Engineer: A tyrosine on one of the target's helices sits in the site covered by this 80-residue minibinder. The target is a SinR family protein from Pseudomonas.

Target sequence: MGVFFIGYDLIKPGKDYSKIVPAIQKTFPNYWHCLDSTWLVKTDHTAKQIADYLLQFIDGNDRLLVAPMSKGAAWTVSFNKGCQDWLKANM

Starting binder: SDLKLARPFISFERVAIRQYKRALKNSDGKDDEKMIDGLEFHIKNVKKMIKKVKGSPKLVKQLKSILKKLKKLAQKFKSN

Predicted complex (target, then binder):
């Protein structure tokens, strides 16, 4: 089980963001979403599996990056307690 | 396009099923509602994929097997 960065840009104006957010939240119950367009998820899936799966919730002009994360992250203390606790436990 | 997505989708759902089985085994009840919500989302998406690949009996059979396993897991969390 590893931690993966998920980042996206939804390109077209008026594009419906209501699909990708619930898709990540519901598909990856062990998630961190304390930045606007950035998620961390803990899963047994590979980065390629995650990216291929998420394509169904965005369109062909949208941009998506999924990358494995190593430990040793650093973060600011301005994140709330839940956000910081998740990072302490998993990053 | 739809048929090309089906095999990666099947592999994805098989990994998800293994994760839910582990979560059920280790469950302390705190996350059960979240697990049920996620399982229902997977069930919804598998049903959609079955419709997309109706012309492929082999893929439909694999997806129906996955659907049965997801429904069983959801039921086990509900009665946990």
């Amino acid at each position: 089980m590893g931690v993966f960065f998920i980042g996206y840009d939804l390109i077209k104006p008026g594009k419906d963001y209501s699909k990708i957010v619930p898709a990540i939240q519901k598909t990856f119950p062990n998630y961190w979403h304390c930045l606007d367009s950035t998620w961390l998820v803990k899963t047994d899936h590979t980065a390629k599996q995650i990216a291929d799966y998420l394509l169904q919730f965005i369109d062909g002009n949208d941009r998506l990056l999924v990358a494995p994360m190593s430990k040793g992250a650093a973060w600011t203390v301005s994140f709330n307690k839940g956000c910081q606790d998740w990072l302490k436990a998993n990053m | 396009s739809d048929l090309k997505l089906a095999r990666p989708f099947i592999s994805f759902e098989r990994v998800a099923i293994r994760q839910y089985k582990r979560a059920l085994k280790n469950s302390d009840g705190k996350d059960d509602e979240k697990m049920i919500d996620g399982l229902e989302f997977h069930i919804k998406n598998v049903k959609k994929m079955i419709k997309k690949v109706k012309g492929s009996p082999k893929l439909v059979k694999q997806l129906k097997s996955i659907l049965k396993k997801l429904k069983k897991l959801a039921q086990k969390f509900k009665s946990n």

Analyst: That tyrosine is target Y53, met by F9 and F12 from the binder's first helix and N45 from its second. All structures here are predicted, and each binding outcome is computed from them, not measured. Every trial makes swaps in the parent, the best binder so far.

Engineer: Trial 1 combines F12Y, M35A and N45Q. Binder F12 nestles among target T27, F28, H45, Q49 and Y53, M35 touches target P29, and N45 hydrogen-bonds to target Y53. Is predicted binding worse or better?

Analyst: Far worse. Y12 keeps the same neighbours, A35 lets go of target P29, and Q45 shifts to target F57. Binder K34 also loses its hydrogen bond to the P29 backbone. This trial alone cannot divide the blame.

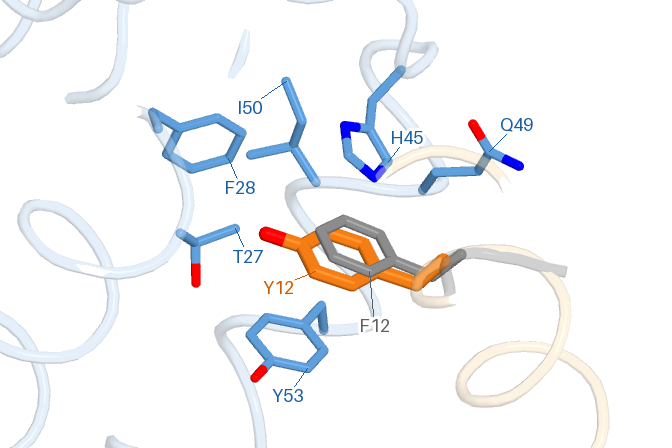
F12Y among target T27, F28, H45 and Y53, with the old side chain gray, the new one orange and target residues blue. Each close-up shows one of several predicted models, with close polar atoms joined by dashes; a bond that most other predictions lack is treated as absent in the text.

Engineer: Binder Q19 lies against target T43 and D44, hydrogen-bonding to T43 and the D44 backbone. For Q19M in trial 2, which way does predicted binding move?

Analyst: Neither way, so the parent stays. Methionine touches both residues without the hydrogen bonds, suggesting that packing can stand in for them.

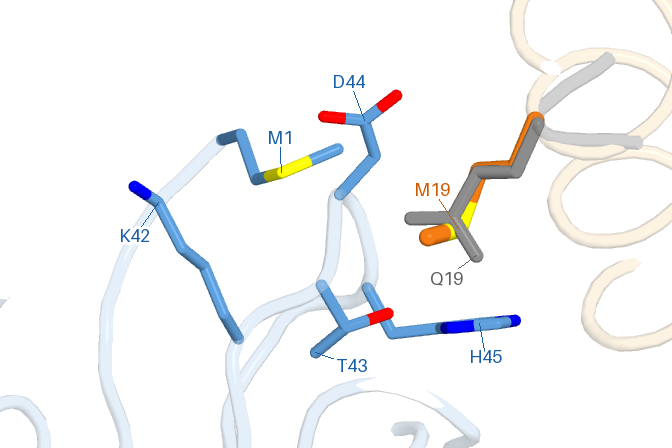
Q19M beside target T43 and D44.

Engineer: Trial 3 is F12Y alone, in the pocket lined by target T27, F28, H45, Q49 and Y53. Is it predicted to bind better, worse or the same as the parent?

Analyst: Much worse. Y12 hydrogen-bonds to target T27, which binder F41 and H42 now touch too, while binder N45 loses its bond to target Y53. Tyrosine adds only a hydroxyl, so crowding or burying that polar group probably costs more than the new bond repays.

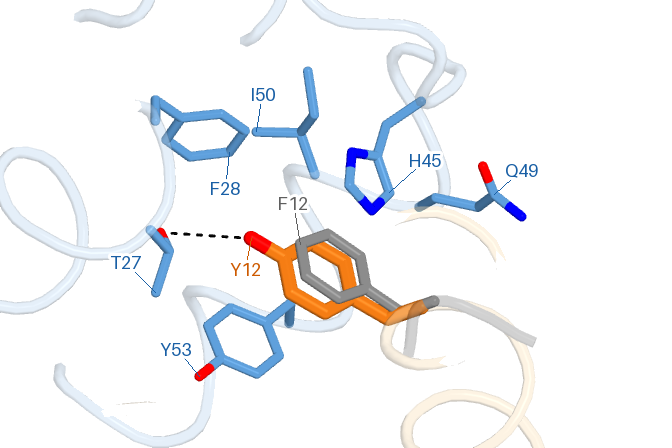
F12Y with target T27, F28, H45 and Y53.

Engineer: Trial 4 joins Q19M, at target T43 and D44, with V46A in the second helix and K54S in a loop, where neither old residue steadily touches the target. Is modelled binding worse or better?

Analyst: Better, and all three swaps carry forward. M19 rests on target T43 and D44, while A46 and S54 stay off the interface. Binder P8 gains target D52, and binder N45 trades its bond to target Y53 for contact with F57. Since Q19M alone is neutral, the other swaps may adjust how the helices sit, but neither is isolated.

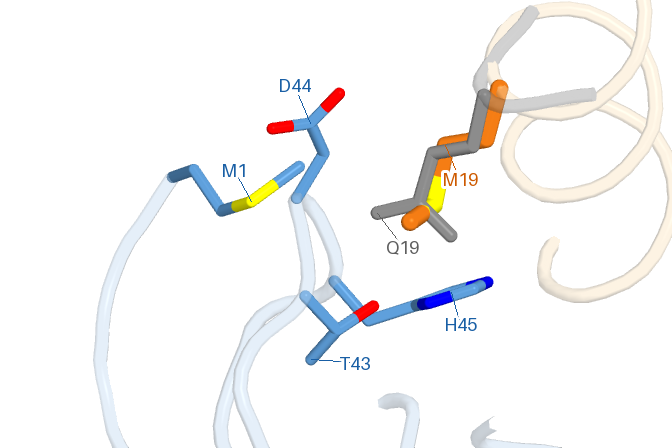
Q19M near target T43, D44 and H45.

Engineer: Trial 5 replaces that methionine lying on target T43 and D44. For M19E, what is the direction of any predicted change?

Analyst: Downward: binding deteriorates. E19 hydrogen-bonds to target T43 and the D44 backbone, but brings its negative charge close to D44. Binder P8 and F9 also lose their contacts. Uncharged glutamine and methionine both suit this spot, so repulsion is the likely cause.

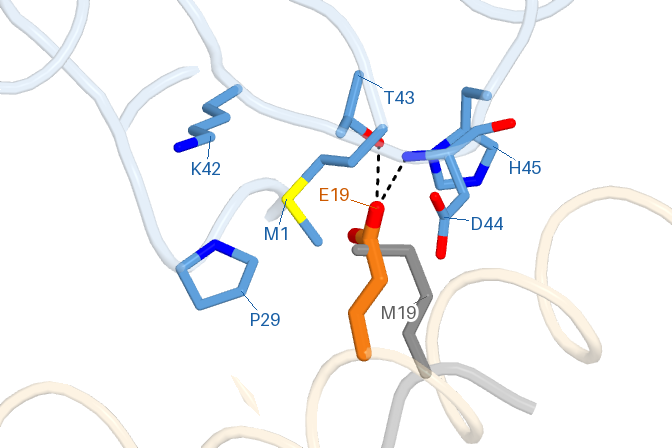
M19E beside target T43 and D44.

Engineer: Trial 6 is E13M, where the glutamate only grazes target Y53. Is expected binding better, worse or the same as the parent's?

Analyst: Better, so E13M joins the parent. M13 also just brushes Y53, while binder H42 gains target T27 and binder N45 leaves target F57. Those contacts hardly explain the gain. Removing a charge beside an aromatic patch may help.

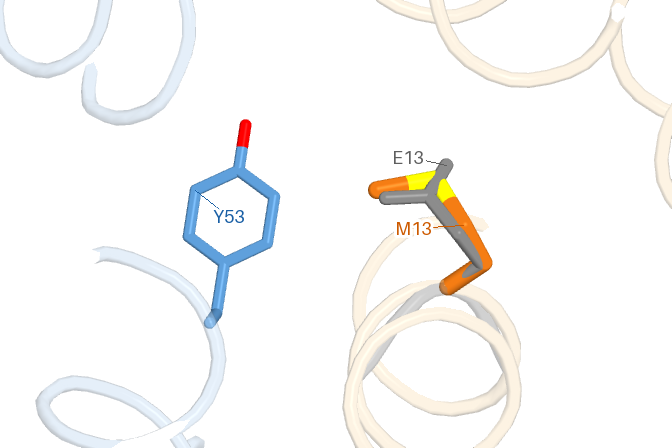
E13M near target Y53.

Engineer: Trial 7 makes F12M, Y20W and F41S. Binder F12 fills its pocket, now including target I50, Y20 skims target K26, and F41 covers target A23, K26 and F57. Is predicted binding worse or better?

Analyst: Far worse. M12 loses target Q49 and I50, and S41 retains only target K26. W20 reaches target T27 and binder H42 adds hydrogen bonds, but these apparently cannot replace the packing of two phenyl rings. No single swap can be blamed.

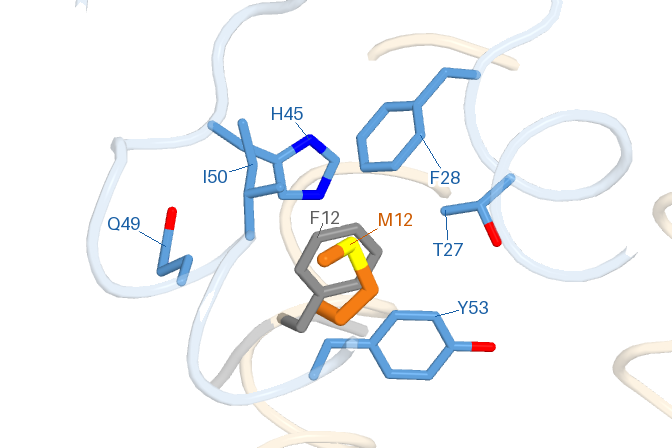
F12M among target F28, H45, Q49, I50 and Y53.

Engineer: Binder S11 hydrogen-bonds to target Q49. For S11Q in trial 8, which way does computed binding go?

Analyst: It holds about level, and S11 stays. Glutamine leans against Q49 instead, so that hydrogen bond seems replaceable.

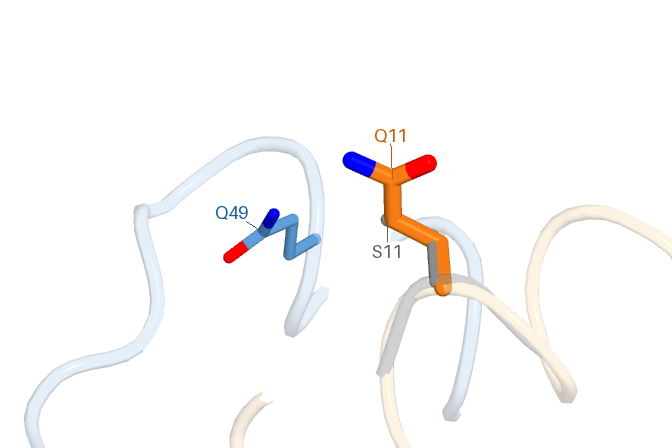
S11Q beside target Q49.

Engineer: Trial 9 is L5K, replacing a leucine that rests on target L55 and Q56. Is the prediction better, worse or the same?

Analyst: About the same, so the parent stands. K5 keeps Q56 and loses L55, which suggests that this hydrophobic contact contributes little.

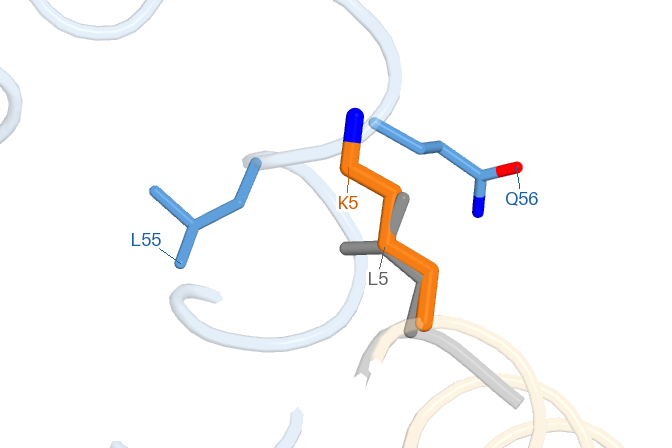
L5K near target L55 and Q56.

Engineer: Trial 10 combines F9W, F12M and R22Y. Binder F9 touches target Y53, F12 occupies its pocket, and R22 forms a salt bridge with target D44. Is modelled binding worse or better?

Analyst: Much worse. W9 still meets Y53, but M12 loses target T27 and I50, and Y22 has no lasting contact. A less filled pocket and a missing salt bridge could both contribute.

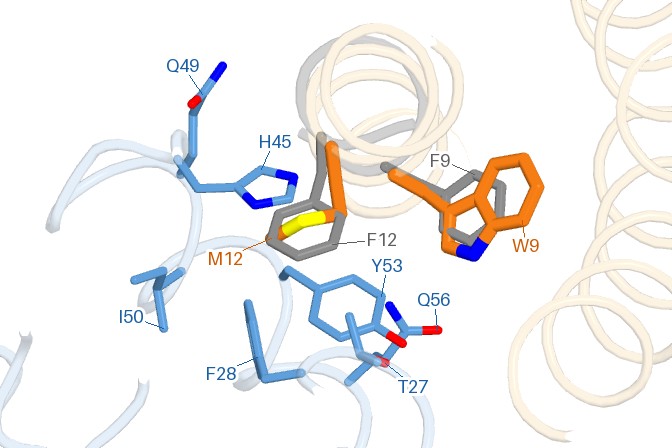
F12M and F9W with target T27, F28, I50 and Y53.

Engineer: Trial 11 brings F12Y, V15Q and A16Q. Beside the F12 pocket, binder V15 sits on target D44 and H45, and A16 scarcely reaches H45. In which direction does predicted binding move, if any?

Analyst: Steeply downward. Y12 keeps its packing but loses the backbone hydrogen bond to target H45. Q15 bonds to H45 and Q16 to the target T27 backbone, while binder S11 and M19 lose their contacts. F12Y is very costly alone, so it could account for the drop, and the new polar bonds do not rescue it.

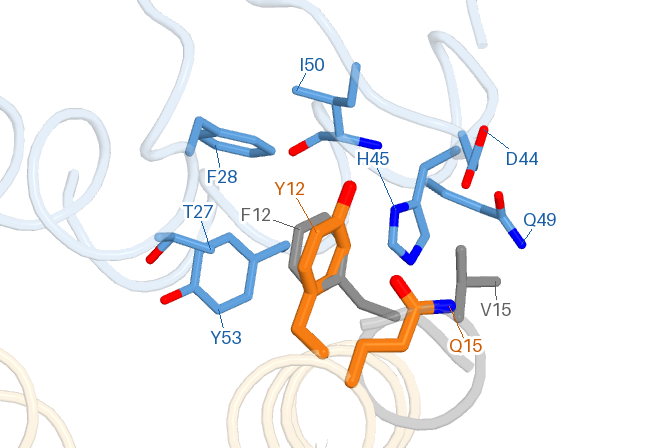
F12Y and V15Q with target T27, D44, H45 and Y53.

Engineer: Trial 12 makes L5M, F12L and F41I. The old residues touch target L55 and Q56, the pocket around target F28, and target A23, K26 and F57, respectively. Is expected binding better, worse or the same?

Analyst: Far worse. The binder has no reliably predicted placement, so its contacts cannot be read. Aliphatic side chains may be poor substitutes for the two flat rings, though the swaps are not separated.

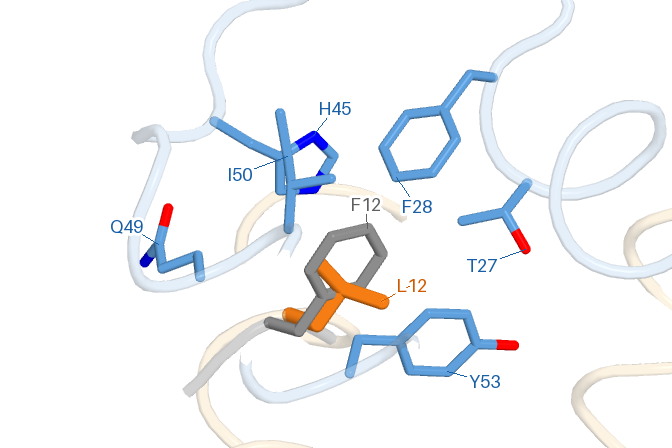
F12L with target F28, H45 and Y53.

Engineer: Trial 13 has R22S, D37N and F41R. Binder R22 and D37 form salt bridges with target D44 and K26, respectively, and F41 spans target A23, K26 and F57. Is predicted binding worse or better?

Analyst: Worse by a wide margin. Both bridges vanish, R41 loses target F57, and binder K34 loses its bond to the target P29 backbone. Arginine also puts positive charge beside target K26. Any of these changes might contribute.

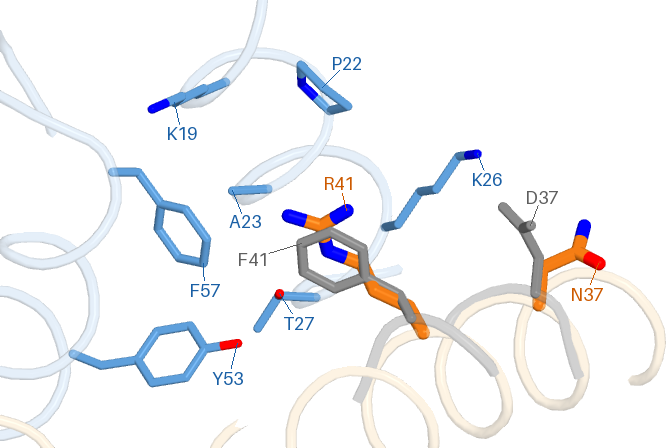
F41R and D37N near target A23, K26 and F57.

Engineer: Binder K71, on the third helix, has no stable target contact. For K71E in trial 14, which way does modelled binding shift?

Analyst: There is no clear shift, and the swap is not kept. E71 makes no steady contact either, so the reversed charge is probably too distant to matter.

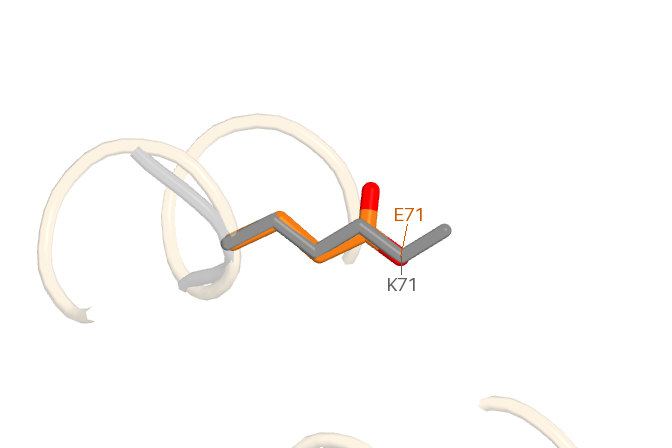
K71E, with no target residue close enough to draw.

Engineer: Trial 15 is L5Y, at the leucine on target L55 and Q56. Is it predicted to be better, worse or the same as the parent?

Analyst: Much the same, so L5 remains. Tyrosine touches both residues. With lysine also tolerated, this position appears undemanding.

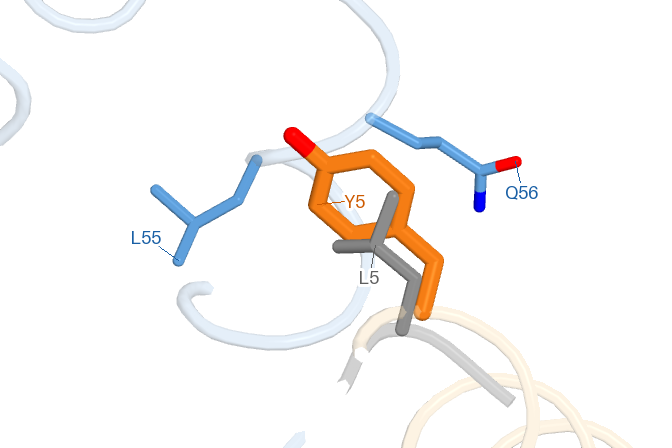
L5Y beside target L55 and Q56.

Engineer: Binder H42 lies against target T27. Is computed binding worse or better with H42Q in trial 16?

Analyst: Neither, and H42 stays. Q42 hydrogen-bonds to target T27 and Y53, and binder N45 to target Q56. These bonds may only repay the cost of taking polar groups out of water.

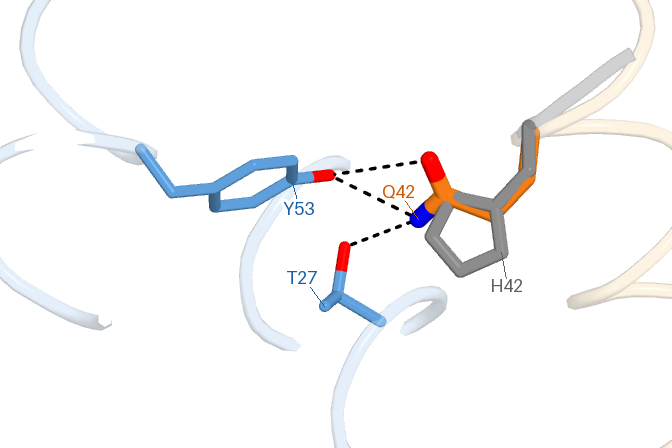
H42Q with target T27 and Y53.

Engineer: Trial 17 combines K4R, P8A and M19E. Binder K4 has no regular partner, P8 touches target D52, and M19 covers target T43 and D44. What is the direction of any predicted change?

Analyst: Downward. R4 forms a salt bridge with target D52 but approaches the positive target K48. A8 touches target D52 and Y53, E19 loses steady contact, and binder F12 loses its backbone bond to target H45. M19E is harmful alone and may explain this, leaving the effect of the other two uncertain.

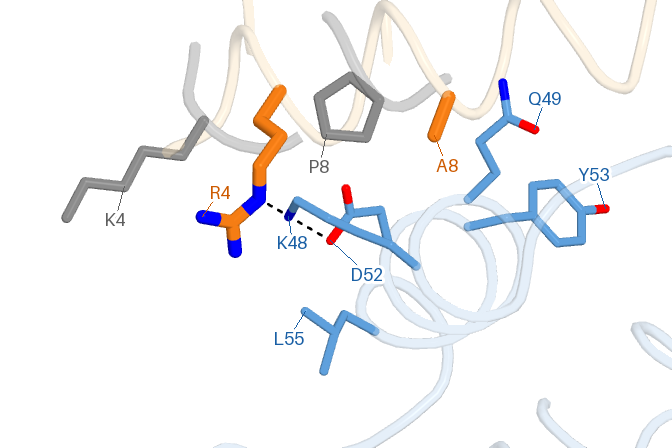
P8A and K4R near target K48, D52 and Y53.

Engineer: Trial 18 is M35Q, where methionine rests on target P29. Is expected binding better, worse or the same?

Analyst: About the same, so the parent is retained. Q35 only brushes P29, suggesting that close packing here is dispensable.

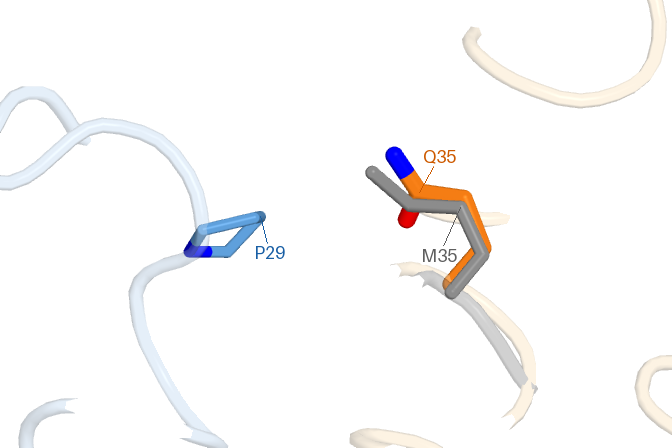
M35Q beside target P29.

Engineer: Which design is best overall?

Analyst: The one from trial 6, carrying E13M, Q19M, V46A and K54S. Its predicted binding is far better than the starting binder's, and its interface is modelled with confidence.

Final binder: SDLKLARPFISFMRVAIRMYKRALKNSDGKDDEKMIDGLEFHIKNAKKMIKKVSGSPKLVKQLKSILKKLKKLAQKFKSN

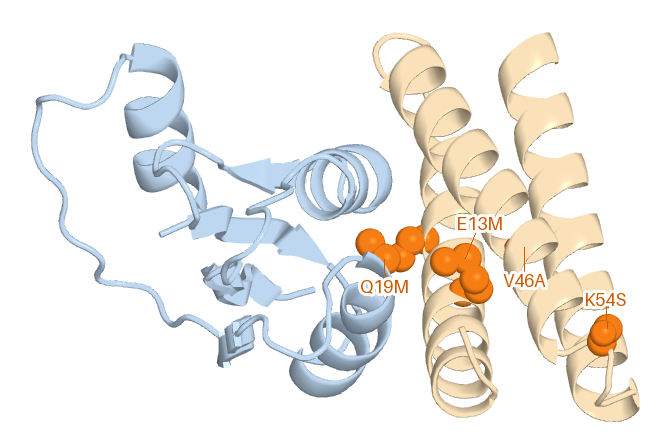
The whole final complex, with the target pale blue, the binder pale orange and side chains that differ from the start as orange spheres.

Engineer: What does this target want from a binder?

Analyst: The predictions favor phenylalanine at binder position 12, seated among target T27, F28, H45, Q49, I50 and Y53, with a backbone hydrogen bond to H45. Binder P8, F9 and V15 pack nearby. They also appear to favor binder F41 over target A23, K26 and F57, a positive residue at 22 facing target D44, and a negative one at 37 facing target K26, although that evidence comes only from combined swaps.

Binder position 19 does best uncharged, and methionine beats glutamate at 13. A46 and S54 belong to a favorable combination despite lying off the interface. Positions 5, 11, 35, 42 and 71 tolerate the single swaps tried.

The predictions argue against a hydroxyl on the ring at 12, an acid at 19 beside target D44, and giving up aromatic packing in exchange for extra hydrogen bonds.